# A nanobody against a bacterial PRC-barrel domain-containing protein

The surface that this nanobody covers on its target, a bacterial PRC-barrel domain-containing protein, is assembled from strands, loops and a short stretch of helix. Leucine, valine, isoleucine and cysteine side chains lie there beside an aspartate, a serine and exposed backbone groups.

Target sequence: MTHERKWQESIQVGFQVFDRDGGAEFGAVRDVCPAGRLELLVNIENGGDHCIPLDAIVDVHSEKVIVDAARLAPAVRHAIAHAHDAERPGL

Starting nanobody: EVQLVESGGGLVQPGGSLTLSCAASGFTVSSYVMAWYRQAPGKKRELVAFITSLGITMYMDSVKGRFTISRDNAKNSVYLQMNSLRAEDTAVYYCAAMDYPIGEMSWGQGTLVTVSS

Predicted starting complex, target first:
């Protein structure tokens, strides 16, 4: 019988959040399971606060949360895509 | 039809142990975020522990080191092992499941745990 491995690290406010497919941090944890919901509240750079489902999380280590952005709602993916946009001069 | 049936609650002395079980039907527990919640009389329901489909677990601070969430995919069941029980652990315990794409919660009917001398 193989028991499922368990992750022992607790997610905390301030952990940096990354897409599993690479790139720089796009945000930070603002709250964990707000109001008891099975969600992570993440402040996305230049995009405000968004809830993401816990099942989008693929790893937690070294004060970092790694997510699969493909599992996120389109509005959240849009915010992530703009977190690191260079501000376009004069537009 | 999604159903969750909790069992294993009862009366236990402080310092004792109980194992709660949650048998699921209508879905596969390994594909959902599974969680235990509890509600003490006169208090708001609170999250106790969760396990994600990828096996990531988390516990509220007051139960870390005493409670363990696990699942058995062959039995389509989730468990809460509760050790070193305290009076403040007295509550109705609920199994819950969250379907990520829809965001809906499914709830069991609850099982009562009473920790008393």
């Amino acid at each position: 019988m193989t028991h499922e491995r368990k992750w022992q690290e607790s997610i905390q406010v301030g952990f940096q959040v990354f897409d599993r497919d690479g790139g720089a941090e796009f945000g930070a944890v603002r709250d964990v399971c707000p109001a008891g919901r099975l969600e992570l509240l993440v402040n996305i750079e230049n995009g405000g606060d968004h809830c993401i489902p816990l099942d989008a999380i693929v790893d937690v280590h070294s004060e970092k949360v790694i997510v699969d952005a493909a599992r996120l709602a389109p509005a959240v993916r849009h915010a992530i895509a703009h977190a690191h946009d260079a501000e376009r001069p004069g537009l | 039809e999604v159903q969750l049936v909790e069992s294993g609650g009862g009366l236990v002395q402080p310092g004792g142990s109980l194992t709660l079980s949650c048998a699921a039907s209508g879905f596969t527990v390994s594909s959902y975020v599974m969680a235990w919640y509890r509600q003490a009389p006169g208090k708001k329901r609170e999250l106790v522990a969760f396990i994600t489909s990828l096996g990531i677990t988390m516990y509220m601070d007051s139960v870390k080191g005493r409670f363990t969430i696990s699942r058995d995919n062959a039995k389509n069941s989730v468990y809460l092992q509760m050790n070193s029980l305290r009076a403040e652990d007295t509550a109705v315990y609920y199994c819950a499941a969250m379907d990520y794409p829809i965001g809906e919660m499914s709830w069991g009917q609850g099982t009562l745990v009473t920790v008393s001398s």

Residues are numbered sequentially along each chain, not by an antibody convention. At the outset, binder Val33, Ala35, Leu47, Met98 and Met105 gather around target Leu38. The binder's CDR2 loop covers target Leu54 and Asp55 and reaches as far as Ser10 and Ile11.

Every structure and reported effect rests on a computed prediction, not a measurement. Each mutant is made from, and compared with, the best design so far, called the parent.

## 1. M105W

M105W, in CDR3, makes predicted binding weaker. The tryptophan rests against target Leu38 as the methionine does and finds no new partner, while binder Tyr100 stops packing against target Arg71. A rigid indole may fit beside Leu38 less easily than a flexible chain. Met105 stays.

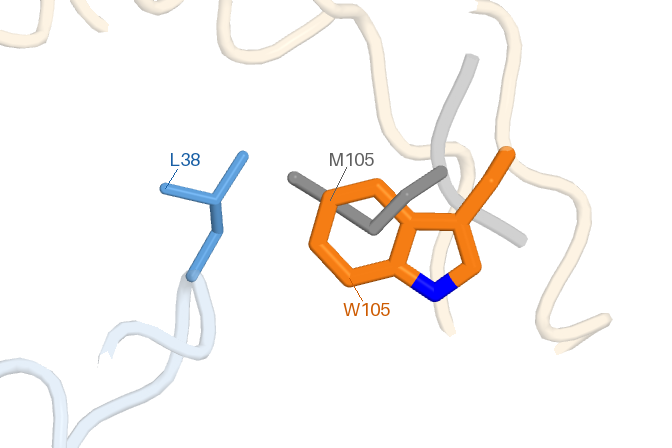
M105W is shown beside target Leu38, with the old side chain in gray, the new one in orange and the target in blue. Dashes in these pictures mark polar contacts in a single prediction; the text follows the consensus of the predictions, so the two can differ.

## 2. V33L and F50M

Here V33L in CDR1 and F50M in CDR2 together lower predicted binding. Binder Leu33 keeps the valine's contacts with target Leu38 and Asp55 and adds Leu54. Binder Met50 still meets target Leu54 but, unlike the phenylalanine, misses Cys33. Elsewhere, binder Thr52 gains target Asp55 and binder Met58 loses target Ser10. Removing the ring may cost more than the leucine adds, but the effects cannot be separated, and neither swap is kept.

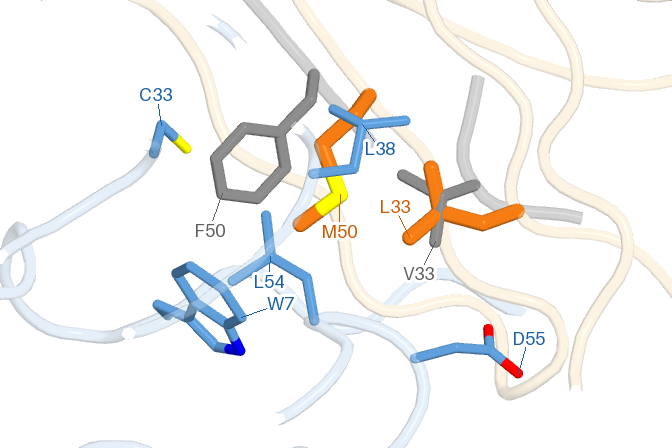
V33L and F50M appear with target Trp7, Cys33, Leu38, Leu54 and Asp55.

## 3. A35V and M98Y

On this prediction, A35V in CDR1 with M98Y in CDR3 would make binding much weaker. Both positions still touch target Leu38, but the nanobody shifts, separating binder Leu47 from that leucine. Binder Met58 and Tyr100 also lose their packing against target Ser10 and Arg71, respectively. Extra bulk from either swap, or both, probably crowds the space around Leu38. The parent stands.

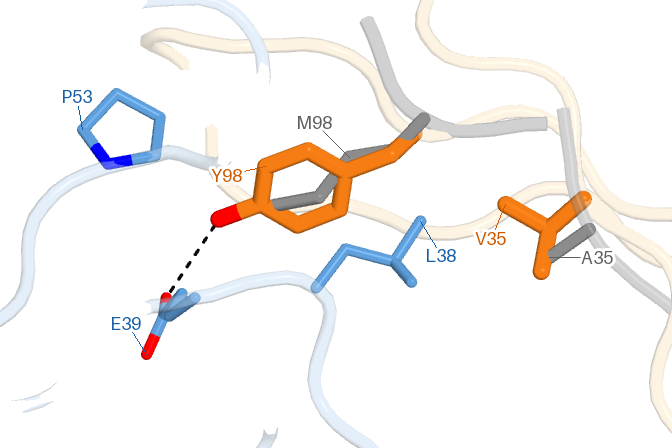
A35V and M98Y are drawn with target Leu38, Glu39 and Pro53.

## 4. Y59D

Calculations indicate that Y59D, in CDR2, favors complex formation with the target. The tyrosine has no stable contact, whereas the aspartate just grazes target Ser10, and neighboring binder Met60 now settles against target Cys33. So faint a touch hardly explains the gain, which may instead come from better seating of the adjoining segment. This mutant becomes the parent.

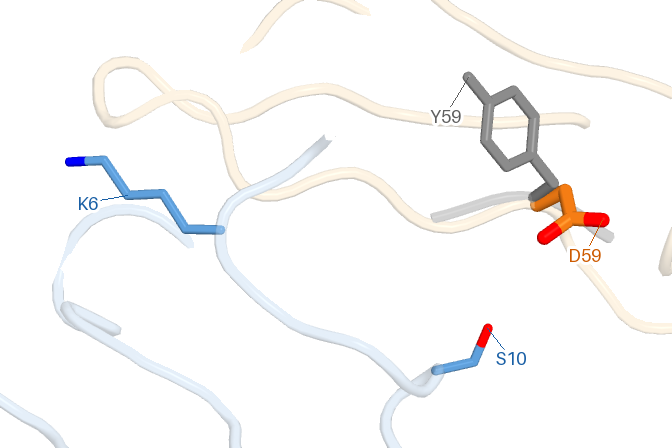
Y59D is shown with target Lys6 and Ser10.

## 5. L54N

The L54N mutant is expected to bind the target more avidly than the parent. At this CDR2 position, the binder's leucine leans on target Val58, while the asparagine hydrogen-bonds to the backbone of target Ile57. An exposed stretch of main chain offers polar groups that an amide can satisfy and a hydrocarbon cannot, a plausible source of the gain. L54N is carried forward alongside Y59D.

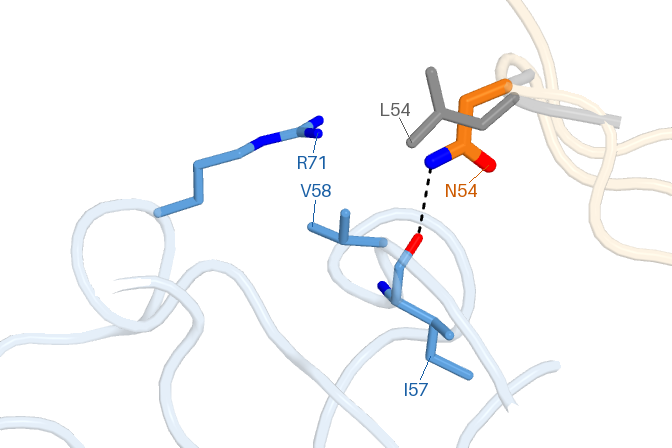
L54N appears with target Ile57, Val58 and Arg71.

## 6. V33T

V33T leaves predicted binding about the same. Threonine, nearly valine's shape, preserves the packing against target Leu38 and turns the contact with target Asp55 into a hydrogen bond. That bond may only repay the cost of taking the hydroxyl out of water. The parent keeps Val33.

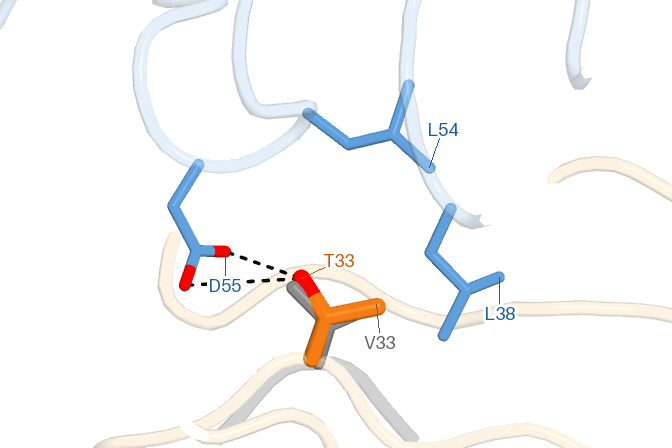
V33T is drawn with target Leu38, Leu54 and Asp55.

## 7. F50V

Here F50V sharply lowers modelled binding. The phenylalanine spans target Cys33 and Leu54, whereas the valine touches Leu38 and Leu54. Binder Met58 also parts from target Val32, and binder Met60 from target Cys33. Like methionine before it, valine fails to reach the cysteine, suggesting that the broad ring holds this part of the interface together. Phe50 stays.

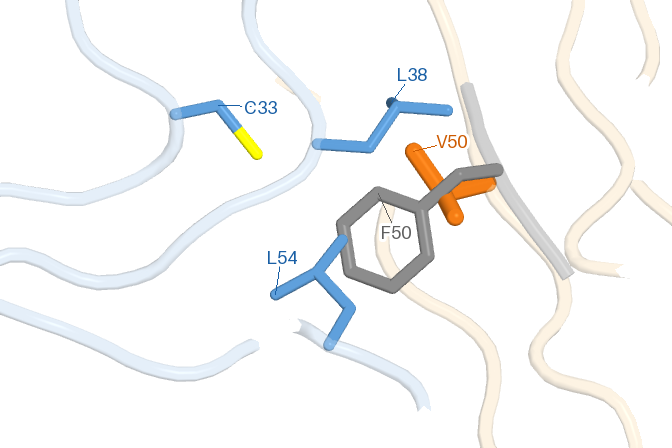
F50V is shown with target Cys33, Leu38 and Leu54.

## 8. Y100I

On this prediction, Y100I in CDR3 would make little difference to binding. The tyrosine lies against target Pro53 and Asp55 and hydrogen-bonds to the backbone of Arg71, while the isoleucine retains only Asp55. The other contacts apparently add little net stability in this parent. The swap is not adopted.

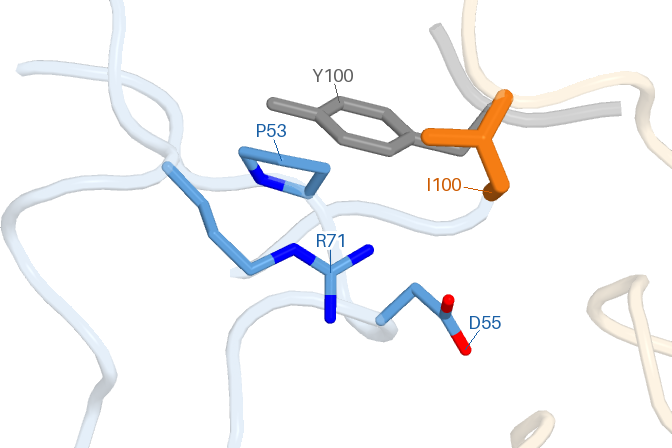
Y100I appears with target Pro53, Asp55 and Arg71.

## 9. S53Q

Calculations indicate that S53Q, in CDR2, is roughly neutral toward complex formation. The serine hydrogen-bonds to target Asp55 through both backbone and side chain. The glutamine simply packs against that aspartate, and binder Val33 picks up target Leu54. New packing may offset the lost bonds. Ser53 remains.

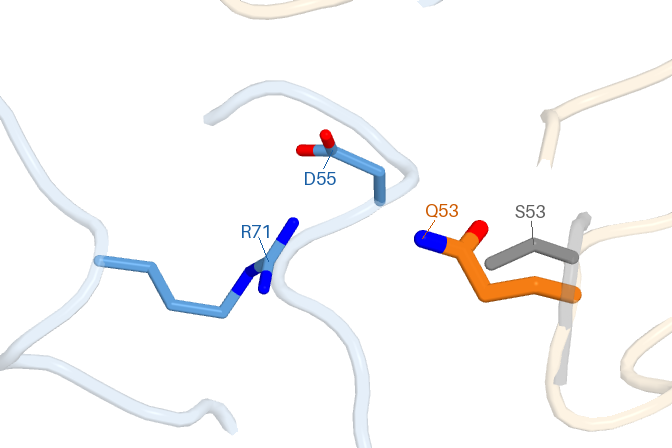
S53Q is drawn with target Asp55 and Arg71.

## 10. M58W and Y100R

The mutant combining M58W in CDR2 with Y100R in CDR3 is expected to bind far less avidly than the parent. In the parent, Met58 nestles against target Ile11 and Val32, and Tyr100 meets target Pro53, Asp55 and Arg71. The mutant cannot be placed reliably on the target, so its contacts are unknown. Tryptophan could be too large, or the new arginine could repel target Arg71. Both swaps are dropped.

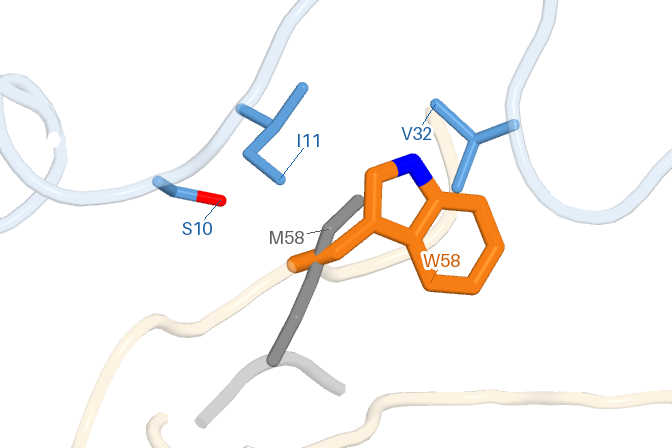
M58W is shown with target Ser10, Ile11 and Val32.

## 11. F50H

F50H makes predicted binding much weaker, and no dependable arrangement of the complex emerges. Histidine keeps a flat ring, but a smaller and more polar one than the phenyl that covers target Cys33 and Leu54. Taken with F50V, this suggests that the site needs both size and nonpolar character. The parent is unchanged.

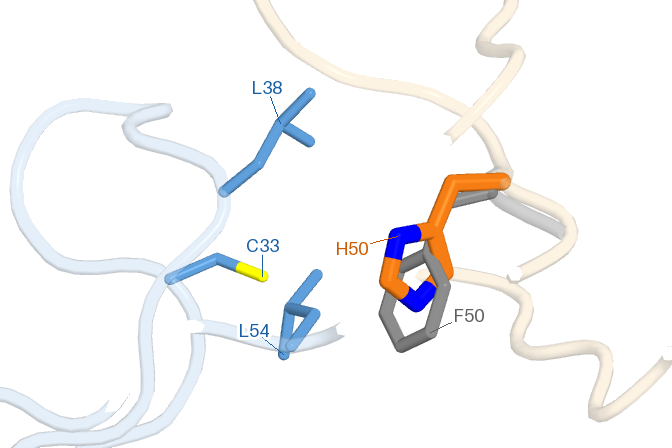
The F50H mutant is laid onto the parent's pose, with target Cys33, Leu38 and Leu54.

## 12. T52H

Here T52H, in CDR2, greatly lowers computed binding. The threonine sits against target Leu54. The histidine hydrogen-bonds to the backbone of target Leu54 and Ile57 and touches Asp55, but the nanobody moves. Binder Ser53 loses its bonds to target Asp55, and binder Asn54 its bond to target Ile57. The larger residue seems to win its contacts by displacing its neighbors. Thr52 stays.

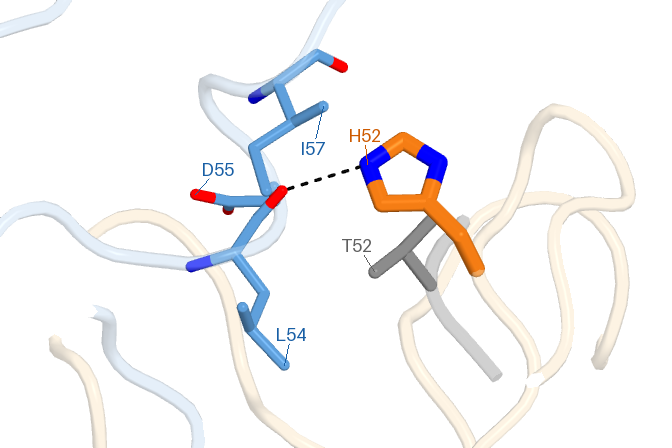
T52H appears with target Leu54, Asp55 and Ile57.

## 13. A35Y

On this prediction, A35Y would make binding far weaker. The alanine's methyl group touches target Leu38, while the tyrosine mutant yields no trustworthy model of the complex. A phenol ring probably cannot fit there, which agrees with the crowding suspected for A35V and M98Y. Ala35 is retained.

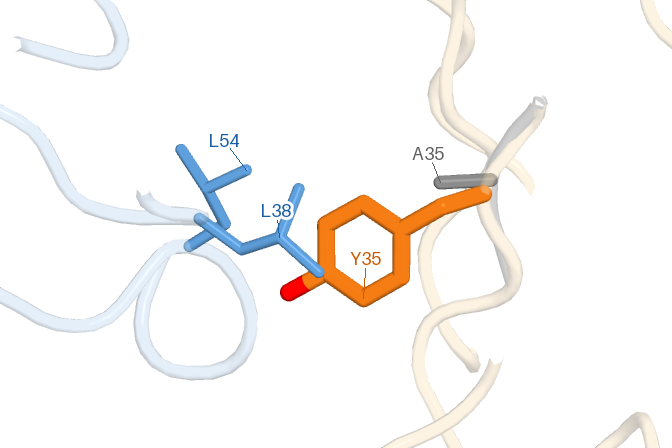
The A35Y mutant is superposed on the parent's pose, with target Leu38 and Leu54.

## 14. M98E and M105Q

Calculations indicate that M98E with M105Q strongly disfavors complex formation. Both CDR3 methionines press against target Leu38 in the parent. In the mutant the nanobody is repositioned, and the glutamate and glutamine only brush target Pro74. Polar ends are likely poor partners for a leucine, although each swap's share is unknown. Neither is kept.

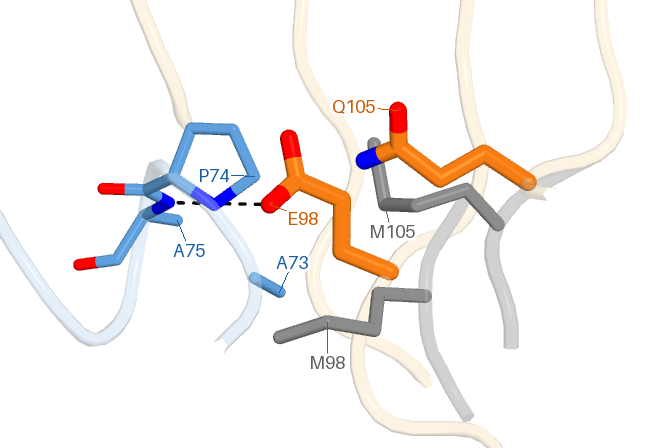
M98E and M105Q are shown near target Ala73, Pro74 and Ala75, with the parent laid onto the new pose.

## 15. I102E and G103D

The mutant carrying I102E and G103D is expected to bind more avidly than the parent. Neither CDR3 position holds a lasting contact with the target, before or after. However, binder Tyr100 moves its hydrogen bond from the backbone of target Arg71 to that of Leu38, which it now also packs against, and binder Val33 gains target Leu54. The benefit may be indirect, through loop shape or overall charge, and cannot be assigned to either swap alone. Both enter the parent.

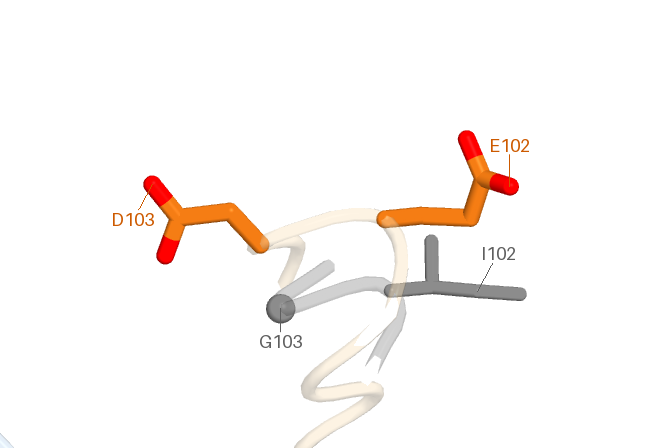
I102E and G103D are shown with no target residue near enough to draw.

## 16. I56E

I56E, in CDR2, makes predicted binding much weaker. In the current parent, the isoleucine lies against target Gln8 and Asp59. The glutamate finds no stable partner, and the nanobody shifts. Binder Thr52 leaves target Leu54, binder Met58 leaves target Val32, and binder Asn54 loses its bond to target Ile57. Lost packing and repulsion from target Asp59 are plausible causes. Ile56 stays.

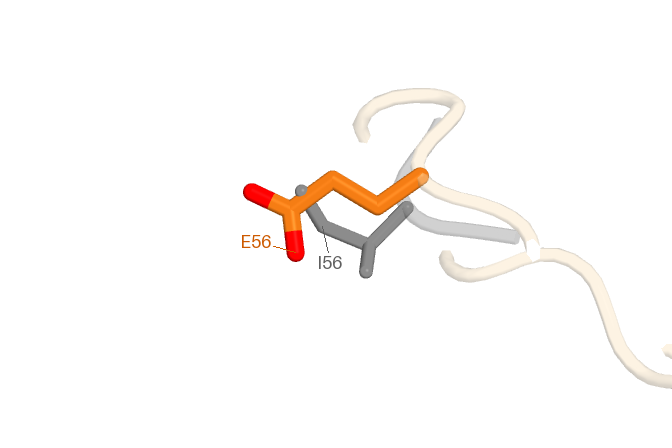
I56E is shown with the parent laid onto the new pose and no target residue near enough to draw.

## 17. T57N

Here T57N, in CDR2, keeps predicted binding about steady. Both residues hydrogen-bond to target Gln8 through their own backbone, which probably explains why this change of side chain matters little. The parent keeps Thr57.

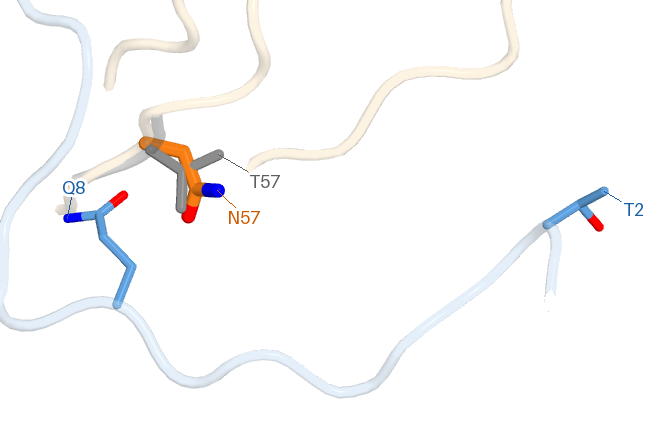
T57N appears with target Thr2 and Gln8.

## The final design and what the target favors

The best design is mutant 15, which carries L54N, Y59D, I102E and G103D. Its predicted binding is far better than that of the starting nanobody, and its interface is modelled with confidence.

Final sequence: EVQLVESGGGLVQPGGSLTLSCAASGFTVSSYVMAWYRQAPGKKRELVAFITSNGITMDMDSVKGRFTISRDNAKNSVYLQMNSLRAEDTAVYYCAAMDYPEDEMSWGQGTLVTVSS

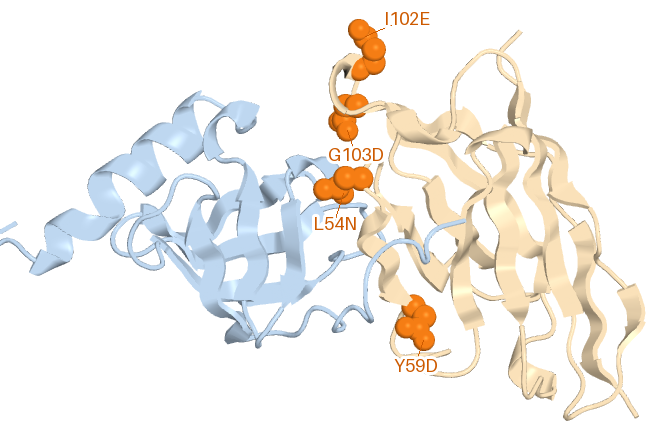
The whole final complex shows the target in pale blue, the binder in pale orange and the side chains that differ from the start as orange spheres.

The predictions favor a closely fitted nonpolar center. Target Leu38 is best served by small Ala35 and flexible Met98 and Met105 on the binder, while target Cys33 and Leu54 call for the broad ring of binder Phe50. Nearby in CDR2, compact Thr52 and hydrophobic Ile56 are preferred. Binder Met58 covers target Ile11 and Val32, though neither it nor Met98 is tested alone.

Around that center, the predictions favor polar binder residues: asparagine at 54 to meet the target backbone at Ile57 and Val58, aspartate at 59, and the acidic pair at 102 and 103. Binder positions 33, 53, 57 and 100 tolerate the single swaps tried, and an added hydrogen bond is no assurance of a gain. The changes to avoid, on these predictions, are extra bulk or polarity around target Leu38, a smaller or more polar residue at binder position 50, a bulky ring at 52 and a negative charge at 56.